# A minibinder against a bacteriocin immunity protein

The binder covered a largely acidic surface of its target, a bacteriocin immunity protein from Gammaproteobacteria. The site comprised two helical stretches and neighbouring loops, one of which presented a phenylalanine and exposed backbone. The 72-residue minibinder met this surface with its second and third helices. All structures and binding effects described here were computational predictions, not measurements.

Target sequence: MKNDEKIIESIFSELFDDNLPRYQNSLTSPIDNNDDVYAKARKALSKLDEQDKTAIFDFFKVVISDTSSTIFGTIDGSHFPPNIDGDFTLTYEDEEIQGSLQDLFIEKAENKGIFN

Starting binder sequence: NELKRRGFKRAFKQAIQDILDAGITDPEEFGAHIRDTVRLYAAKGEALGLPYHQPARIMKRVVMAAKAEWRQ

Predicted starting complex, target first:
Amino acid sequence: MKNDEKIIESIFSELFDDNLPRYQNSLTSPIDNNDDVYAKARKALSKLDEQDKTAIFDFFKVVISDTSSTIFGTIDGSHFPPNIDGDFTLTYEDEEIQGSLQDLFIEKAENKGIFN
Amino acid sequence: NELKRRGFKRAFKQAIQDILDAGITDPEEFGAHIRDTVRLYAAKGEALGLPYHQPARIMKRVVMAAKAEWRQ
Repeated sequence: MKNDEKIIESIFSELFDDNLPRYQNSLTSPIDNNDDVYAKARKALSKLDEQDKTAIFDFFKVVISDTSSTIFGTIDGSHFPPNIDGDFTLTYEDEEIQGSLQDLFIEKAENKGIFN
Repeated sequence: NELKRRGFKRAFKQAIQDILDAGITDPEEFGAHIRDTVRLYAAKGEALGLPYHQPARIMKRVVMAAKAEWRQ
């Protein structure tokens, strides 16, 4: 497996198989008296039925994917944040891996049905 | 919708082809035209209401093919 594919597979798995379930578990935990962003989200979610909660968590997948894609596209040289005009290189084990990161990532997201 | 996505793709491909046809030899000038066009069409895709990943993937593929062709 090529290094860019390996890294994207690993990051994709961490984001969707590890981090997303962690957020889902945290936000469906019992409401407490805190007033931080997590407590506010728990209160808001507690007002929804399971179908609506599922719809919102499914949309977290879109936010995660679009955010990751913006970063990968910037490193790949296909996306240009405001005032960023230079090219980037990214090296892993003496190999430049920038170029295909965003496409590899979005393809996995599409194949997993995240945008459906 | 599908009609907006196809129109976006066609317009962006043409805009990048125009850059390739311009005969630019300076890498900095070529890069500037690519960046300006990508930023313009990102705004156009957003204005059309396209989901982010659709314009991103279209522009990525077109830009990378154009960069490869320009180097030859």

## R39G and A56Y

The starting design served as the current lead. Binder Arg39, in helix 2, hydrogen-bonded to the target backbone at Phe80, Pro81 and Ile84, lay against Phe80 and formed a salt bridge with Asp85. Binder Ala56, in helix 3, grazed target Gln102 and Ile106. The R39G/A56Y mutant was predicted to be a far worse binder than the current lead. No reliable complex emerged. Glycine probably removed an anchor to the loop, and tyrosine may have added crowding.

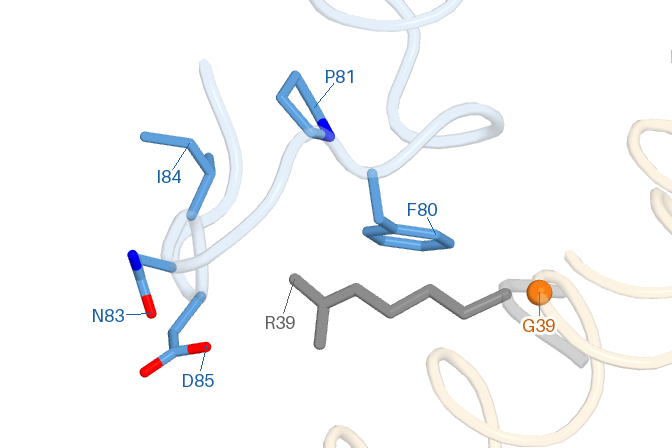
R39G near target Phe80, Pro81, Ile84 and Asp85, with the old side chain gray, the new one orange and target residues blue. Each close-up shows one of several predicted models, with close polar atoms joined by dashes; the description keeps to bonds found in a majority of the models.

## Y52N and K60R

In helix 3, binder Tyr52 rested on target Asp66 and Thr70, hydrogen-bonding to the latter. Binder Lys60 contacted target Asp76 and Ser78, with a salt bridge to Asp76 and a hydrogen bond to the Gly99 backbone. In silico, these replacements lowered affinity. Asn52 hydrogen-bonded to target Asp66 but lost the ring's packing. Arg60 kept target Ser78 and Gly99 and reached Ser100 and Asp103, but left Asp76. Either loss could have been responsible.

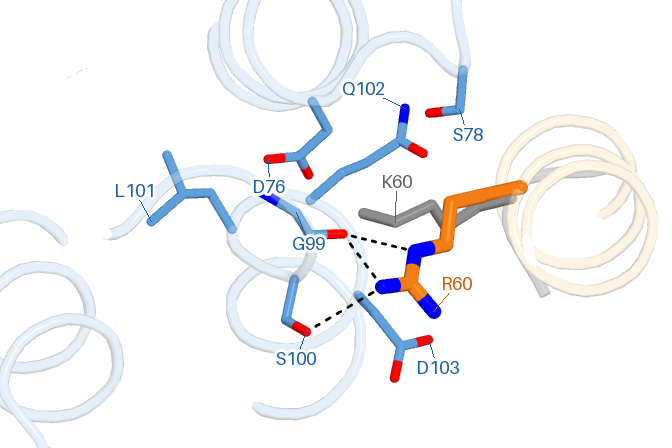
K60R among target Asp76, Ser78, Gly99, Ser100 and Asp103.

## R35E and R39E

Binder Arg35, a helical turn from Arg39, shared its partners, target Phe80 and Asp85, and held Asp85 through both a salt bridge and a backbone hydrogen bond. Replacing both arginines with glutamate was predicted to be highly detrimental to binding. The mutant could not be placed with confidence, plausibly because target Asp85 now faced negative charges.

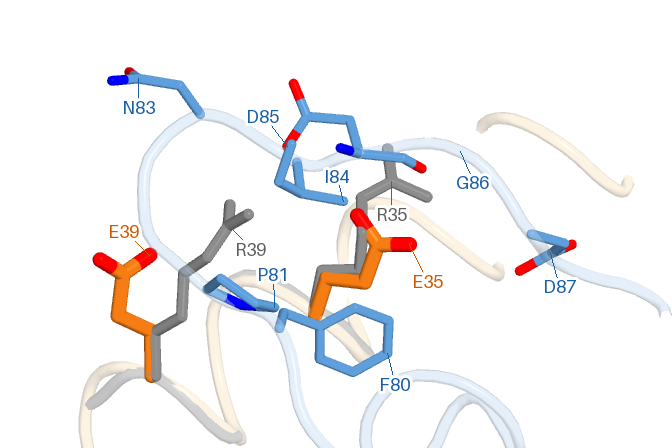
R35E and R39E, laid onto the earlier design's pose, near target Phe80, Asp85 and Asp87.

## R35I and R57N

This mutant changed binder Arg35 at the target loop and Arg57 in helix 3. The latter formed salt bridges with target Asp103 and Glu110 and lay along Ile106, Glu107 and Glu110. Relative to the current lead, predicted binding deteriorated sharply. No dependable binding mode remained, perhaps because both contact helices had lost charge pairing.

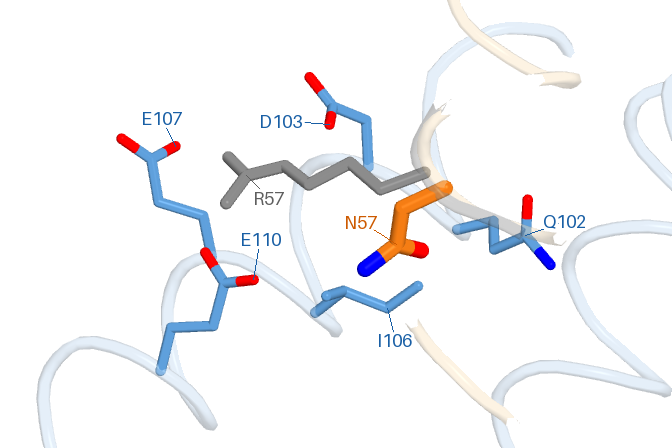
R57N, superimposed on the earlier pose, beside target Asp103, Ile106, Glu107 and Glu110.

## H53I and R57A

Binder His53 nestled against target Ile106, Glu110 and Phe115, sharing that patch with binder Arg57. In the H53I/R57A mutant, modelled recognition of the target was far poorer than in the current lead. Its position was uncertain. Alanine could not form salt bridges, and branched isoleucine may have been a poor substitute for a flat ring.

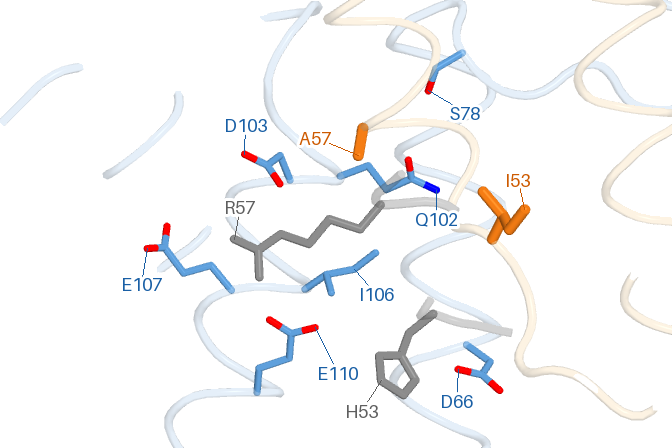
H53I and R57A, laid onto the earlier pose, with target Asp103, Ile106, Glu107 and Glu110.

## R39Q and K60R

Glutamine replaced binder Arg39 at the target's Phe80 loop, and arginine replaced Lys60, the partner of target Asp76. This mutant was computed to be a much worse binder than the current lead and had no trustworthy pose. K60R had appeared earlier with a milder loss, so suspicion fell on the shorter, uncharged Gln39, although neither replacement was tested alone.

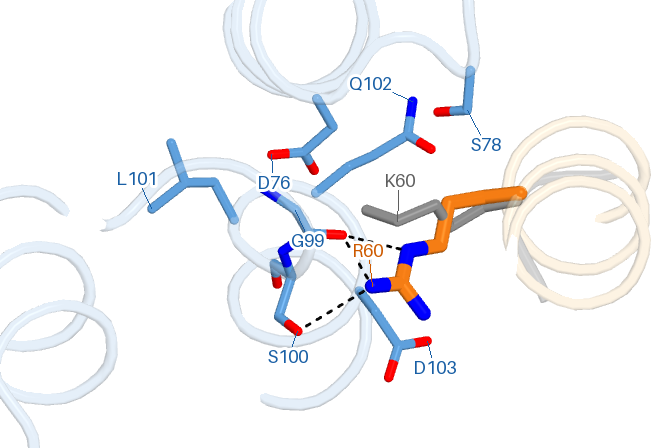
K60R near target Asp76, Ser78, Gly99 and Asp103.

## R61T and M64E

In helix 3, binder Arg61 formed a salt bridge with target Asp103, and binder Met64 leaned on target Asp76. In silico, replacing both left affinity about the same, and the current lead was retained. Thr61 made no lasting contact, and Glu64 sat near the like-charged target Asp103. Binder Arg57 lost its bridge to that aspartate, and binder Lys67 its hydrogen bond to target Gly77. Binder Lys60, however, gained a bridge to target Asp103, which may have compensated.

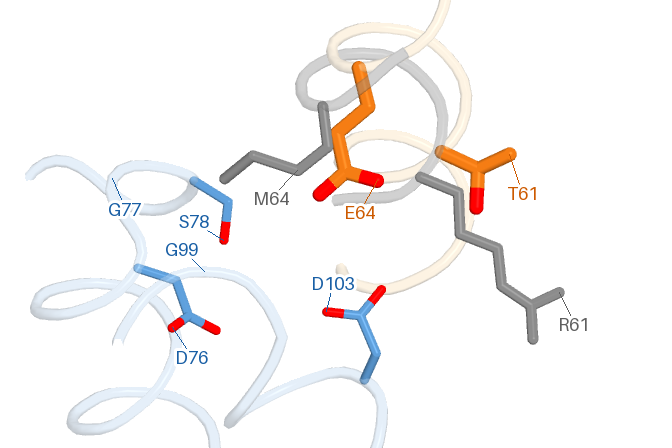
R61T and M64E beside target Asp76, Gly77, Gly99 and Asp103.

## H53Y and R57Y

Tyrosines replaced binder His53 and Arg57, both of which had touched target Ile106 and Glu110. The change was predicted to be severely detrimental to binding. No convincing complex formed. The rings probably fitted poorly, or could not make up for arginine's charge on this acidic helix.

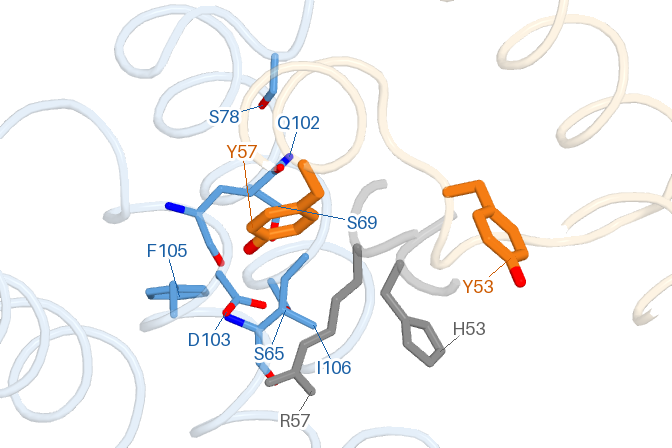
H53Y and R57Y, overlaid on the earlier pose, near target Ser69, Gln102, Asp103 and Ile106.

## K60L and M64Q

Binder Lys60 and Met64 both lay against target Asp76, the lysine also pairing with its charge. Relative to the current lead, predicted binding improved, and this mutant became the current lead. Leu60 fitted against target Asp76, Ser78 and Gln102, while Gln64 hydrogen-bonded to the target's Asp76 backbone and touched Gly99. Binder Arg61 gained packing against target Asp103, and binder Lys67 lost its bond to target Gly77. The new contacts apparently outweighed the lost salt bridge.

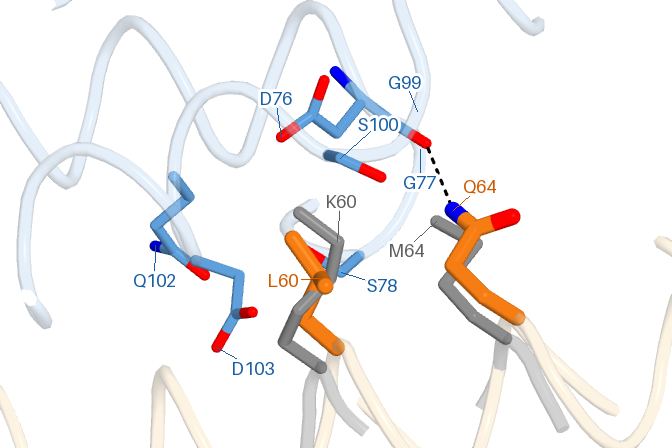
K60L and M64Q among target Asp76, Ser78, Gly99 and Gln102.

## L3R and K44I

Neither binder Leu3 in helix 1 nor Lys44 in helix 2 consistently touched the target. In the L3R/K44I mutant, predicted recognition was far poorer than in the current lead, with no reliable pose. The interface contacts did not explain this, although disruption of the binder's own fold was a possibility.

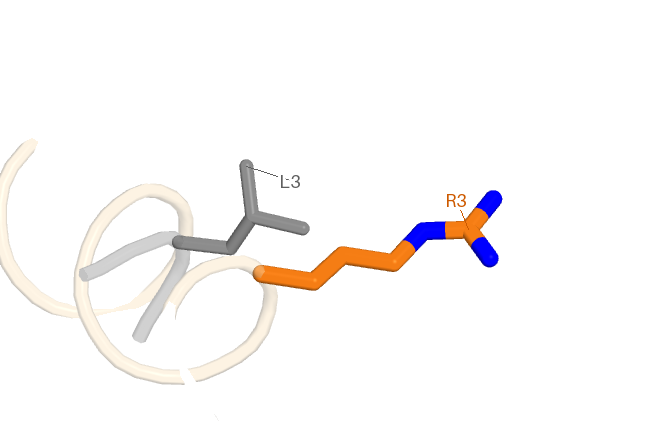
L3R, laid onto the earlier pose, with no target residue close enough to draw.

## R39V and A56S

Valine replaced binder Arg39, which held the target's Phe80 loop, and serine replaced Ala56, which brushed target Gln102 and Ile106. The mutant was predicted to be a far worse binder than the current lead. Its placement was unresolved, likely because valine offered neither arginine's reach nor its side-chain hydrogen bonds.

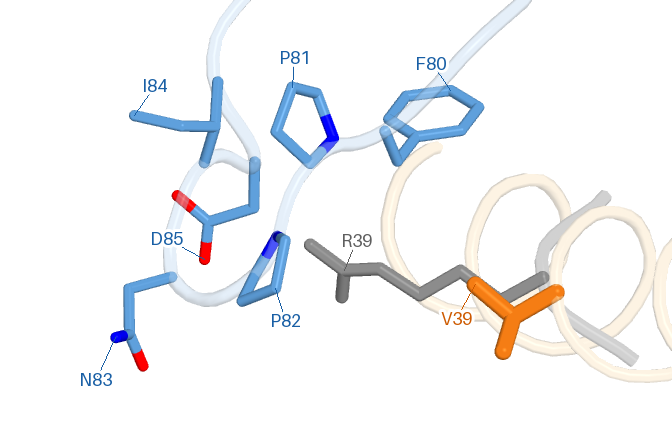
R39V beside target Phe80, Pro81, Ile84 and Asp85.

## R35F and R57H

In the current lead, binder Arg35 paired with target Asp85, and binder Arg57 with target Asp103, Glu107 and Glu110. In silico, R35F with R57H greatly lowered affinity. No credible arrangement was found, suggesting that largely uncharged rings could not stand in for those salt bridges.

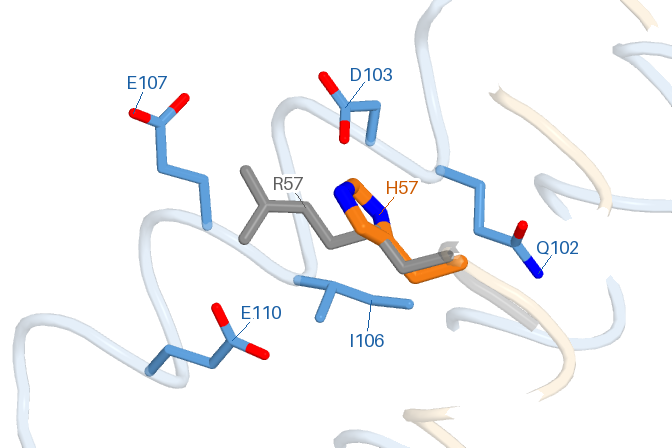
R57H, superimposed on the earlier pose, near target Asp103, Glu107 and Glu110.

## Y52H and R57P

Binder Tyr52 contacted target Asp66 and Thr70, while binder Arg57 spanned the target's acids from Asp103 to Glu110. Their replacement was predicted to be very detrimental to binding. The complex was poorly defined. Besides removing a charge, proline may have distorted helix 3, obscuring any effect of His52.

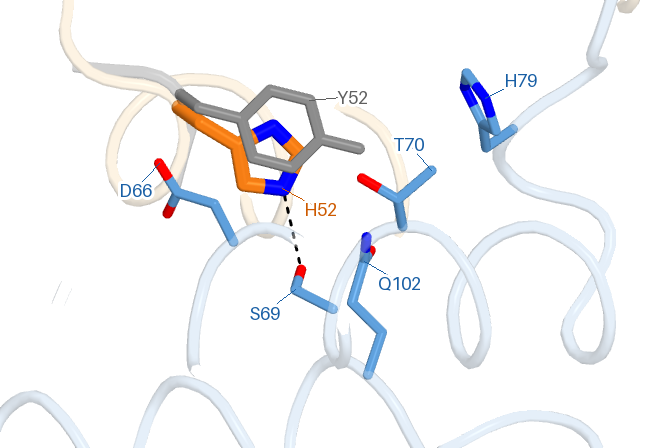
Y52H next to target Asp66, Ser69 and Thr70.

## H53R and Q64S

Binder His53 sat against target Ile106, Glu110 and Phe115, and binder Gln64 reached target Asp76 and Gly99. Relative to the current lead, the mutant's computed binding deteriorated greatly. It could not be positioned reliably. Arginine may have fitted the partly hydrophobic patch badly despite its complementary charge, and serine may have been too short to keep glutamine's contacts.

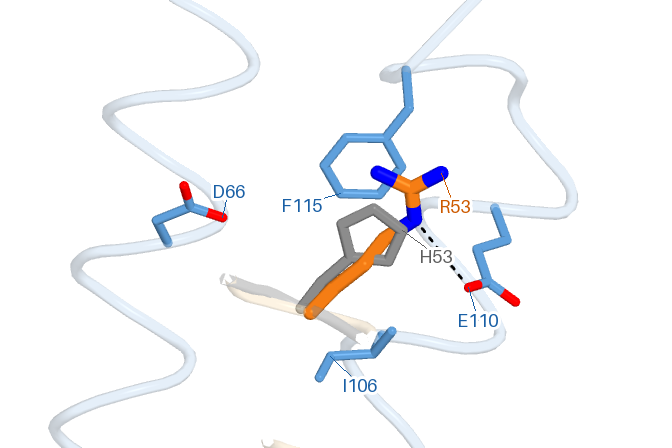
H53R among target Asp66, Ile106, Glu110 and Phe115.

## H53I and R57N

This mutant replaced binder His53 and Arg57 where they met target Ile106 and Glu110. Its modelled recognition of the target was much poorer than that of the current lead. No well-defined complex resulted. Polar asparagine evidently did not rescue the pairing with Ile53, consistent with a need for the histidine ring, the long cationic side chain, or both.

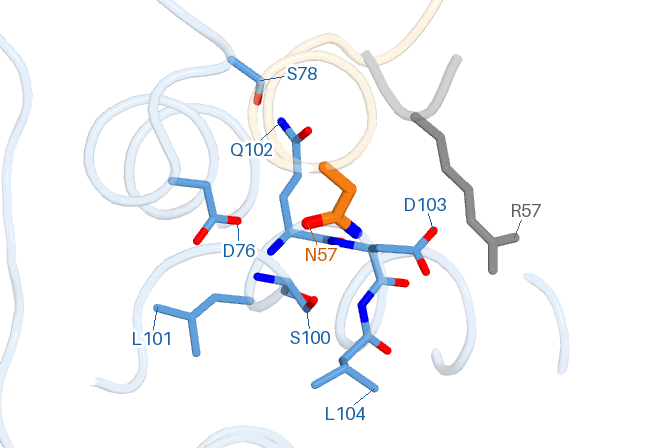
R57N, overlaid on the earlier pose, near target Asp76, Ser78, Gln102 and Asp103.

## L60N and V62T

Binder Leu60 rested against target Asp76, Ser78 and Gln102, whereas Val62, also in helix 3, had no persistent target contact. The L60N/V62T mutant was predicted to be a far better binder than the current lead and took its place. Asn60 still lay against target Ser78 and Gln102, and added hydrogen bonds to Asp76, Ser78 and the Asp103 backbone. Binder Val38 gained contact with target Ser78, while binder Gln64 lost its bond to target Asp76. A compact amide, able to donate and accept hydrogen bonds, probably suited this polar site, although an indirect contribution from Thr62 could not be excluded.

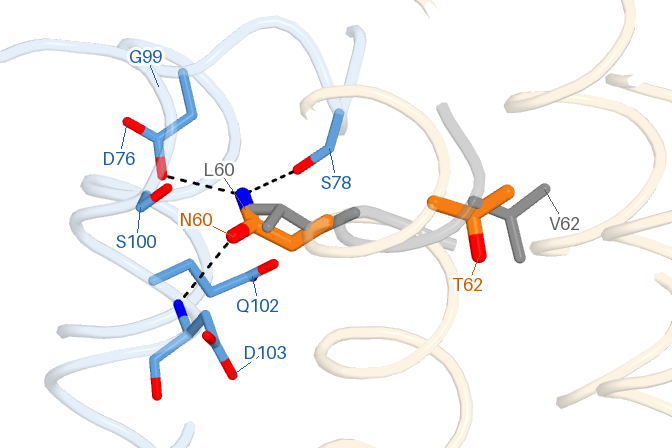
L60N and V62T with target Asp76, Ser78, Gln102 and Asp103.

## R39W and A56S

Binder Arg39 engaged target Phe80, Pro81, Ile84 and Asp85, while binder Ala56 only skimmed target Gln102 and Ile106. In silico, R39W with A56S lowered affinity, and the current lead was kept. Trp39 preserved the packing and backbone hydrogen bond at target Phe80 but lost the other partners, and Ser56 remained marginal. Binder Lys67 regained its bond to target Gly77, but binder Arg35 lost its backbone bond to target Asp85, and binder Val38 and Tyr52 lost packing against target Ser78 and Thr70, respectively. Tryptophan's hold on the loop may explain why the loss was milder than with R39V/A56S, although the parent designs differed.

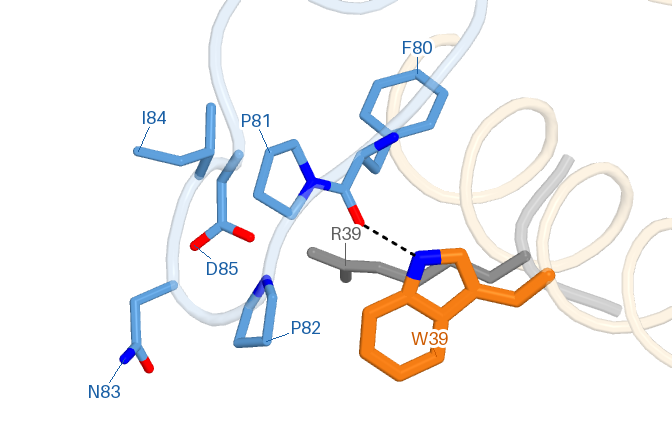
R39W beside target Phe80, Pro81, Ile84 and Asp85.

## The design with K60N, V62T and M64Q

The best design overall carried K60N, V62T and M64Q. It was predicted to bind far better than the starting design, with a confidently modelled interface in which binder Lys67 also formed a salt bridge with target Asp87.

Final binder sequence: NELKRRGFKRAFKQAIQDILDAGITDPEEFGAHIRDTVRLYAAKGEALGLPYHQPARIMNRTVQAAKAEWRQ

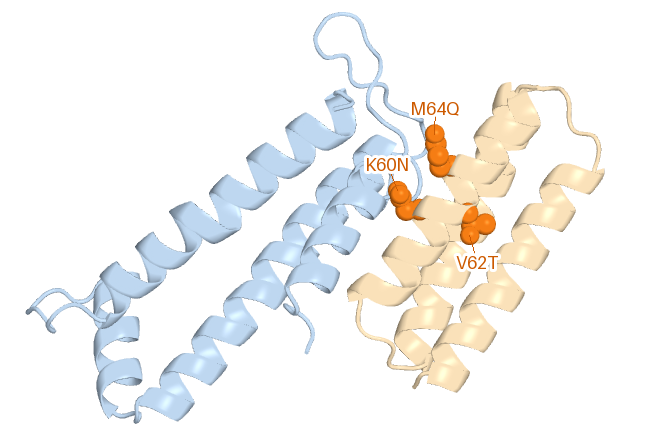
The whole final complex, with the target pale blue, the binder pale orange and side chains that differ from the start as orange spheres.

## What the target wanted from a binder

The predictions favored arginines at binder positions 35 and 39, facing target Phe80, Asp85 and the loop backbone, and at position 57, facing target Asp103, Glu107 and Glu110. They also favored keeping binder Tyr52 against target Asp66 and Thr70, and binder His53 against target Ile106 and Phe115. Every mutant that changed one of these residues fared worse, although paired replacements left individual contributions uncertain.

Positive charge was not preferred everywhere. The best predicted binding came with neutral amides, a hydrogen-bonding asparagine at binder position 60 and glutamine at 64, alongside Thr62. Positions 61 and 64 tolerated a joint change. The predictions argued against neutralizing or reversing the anchoring arginines, placing proline within a contact helix, or assuming that residues away from the interface, such as binder Leu3 and Lys44, were free to vary.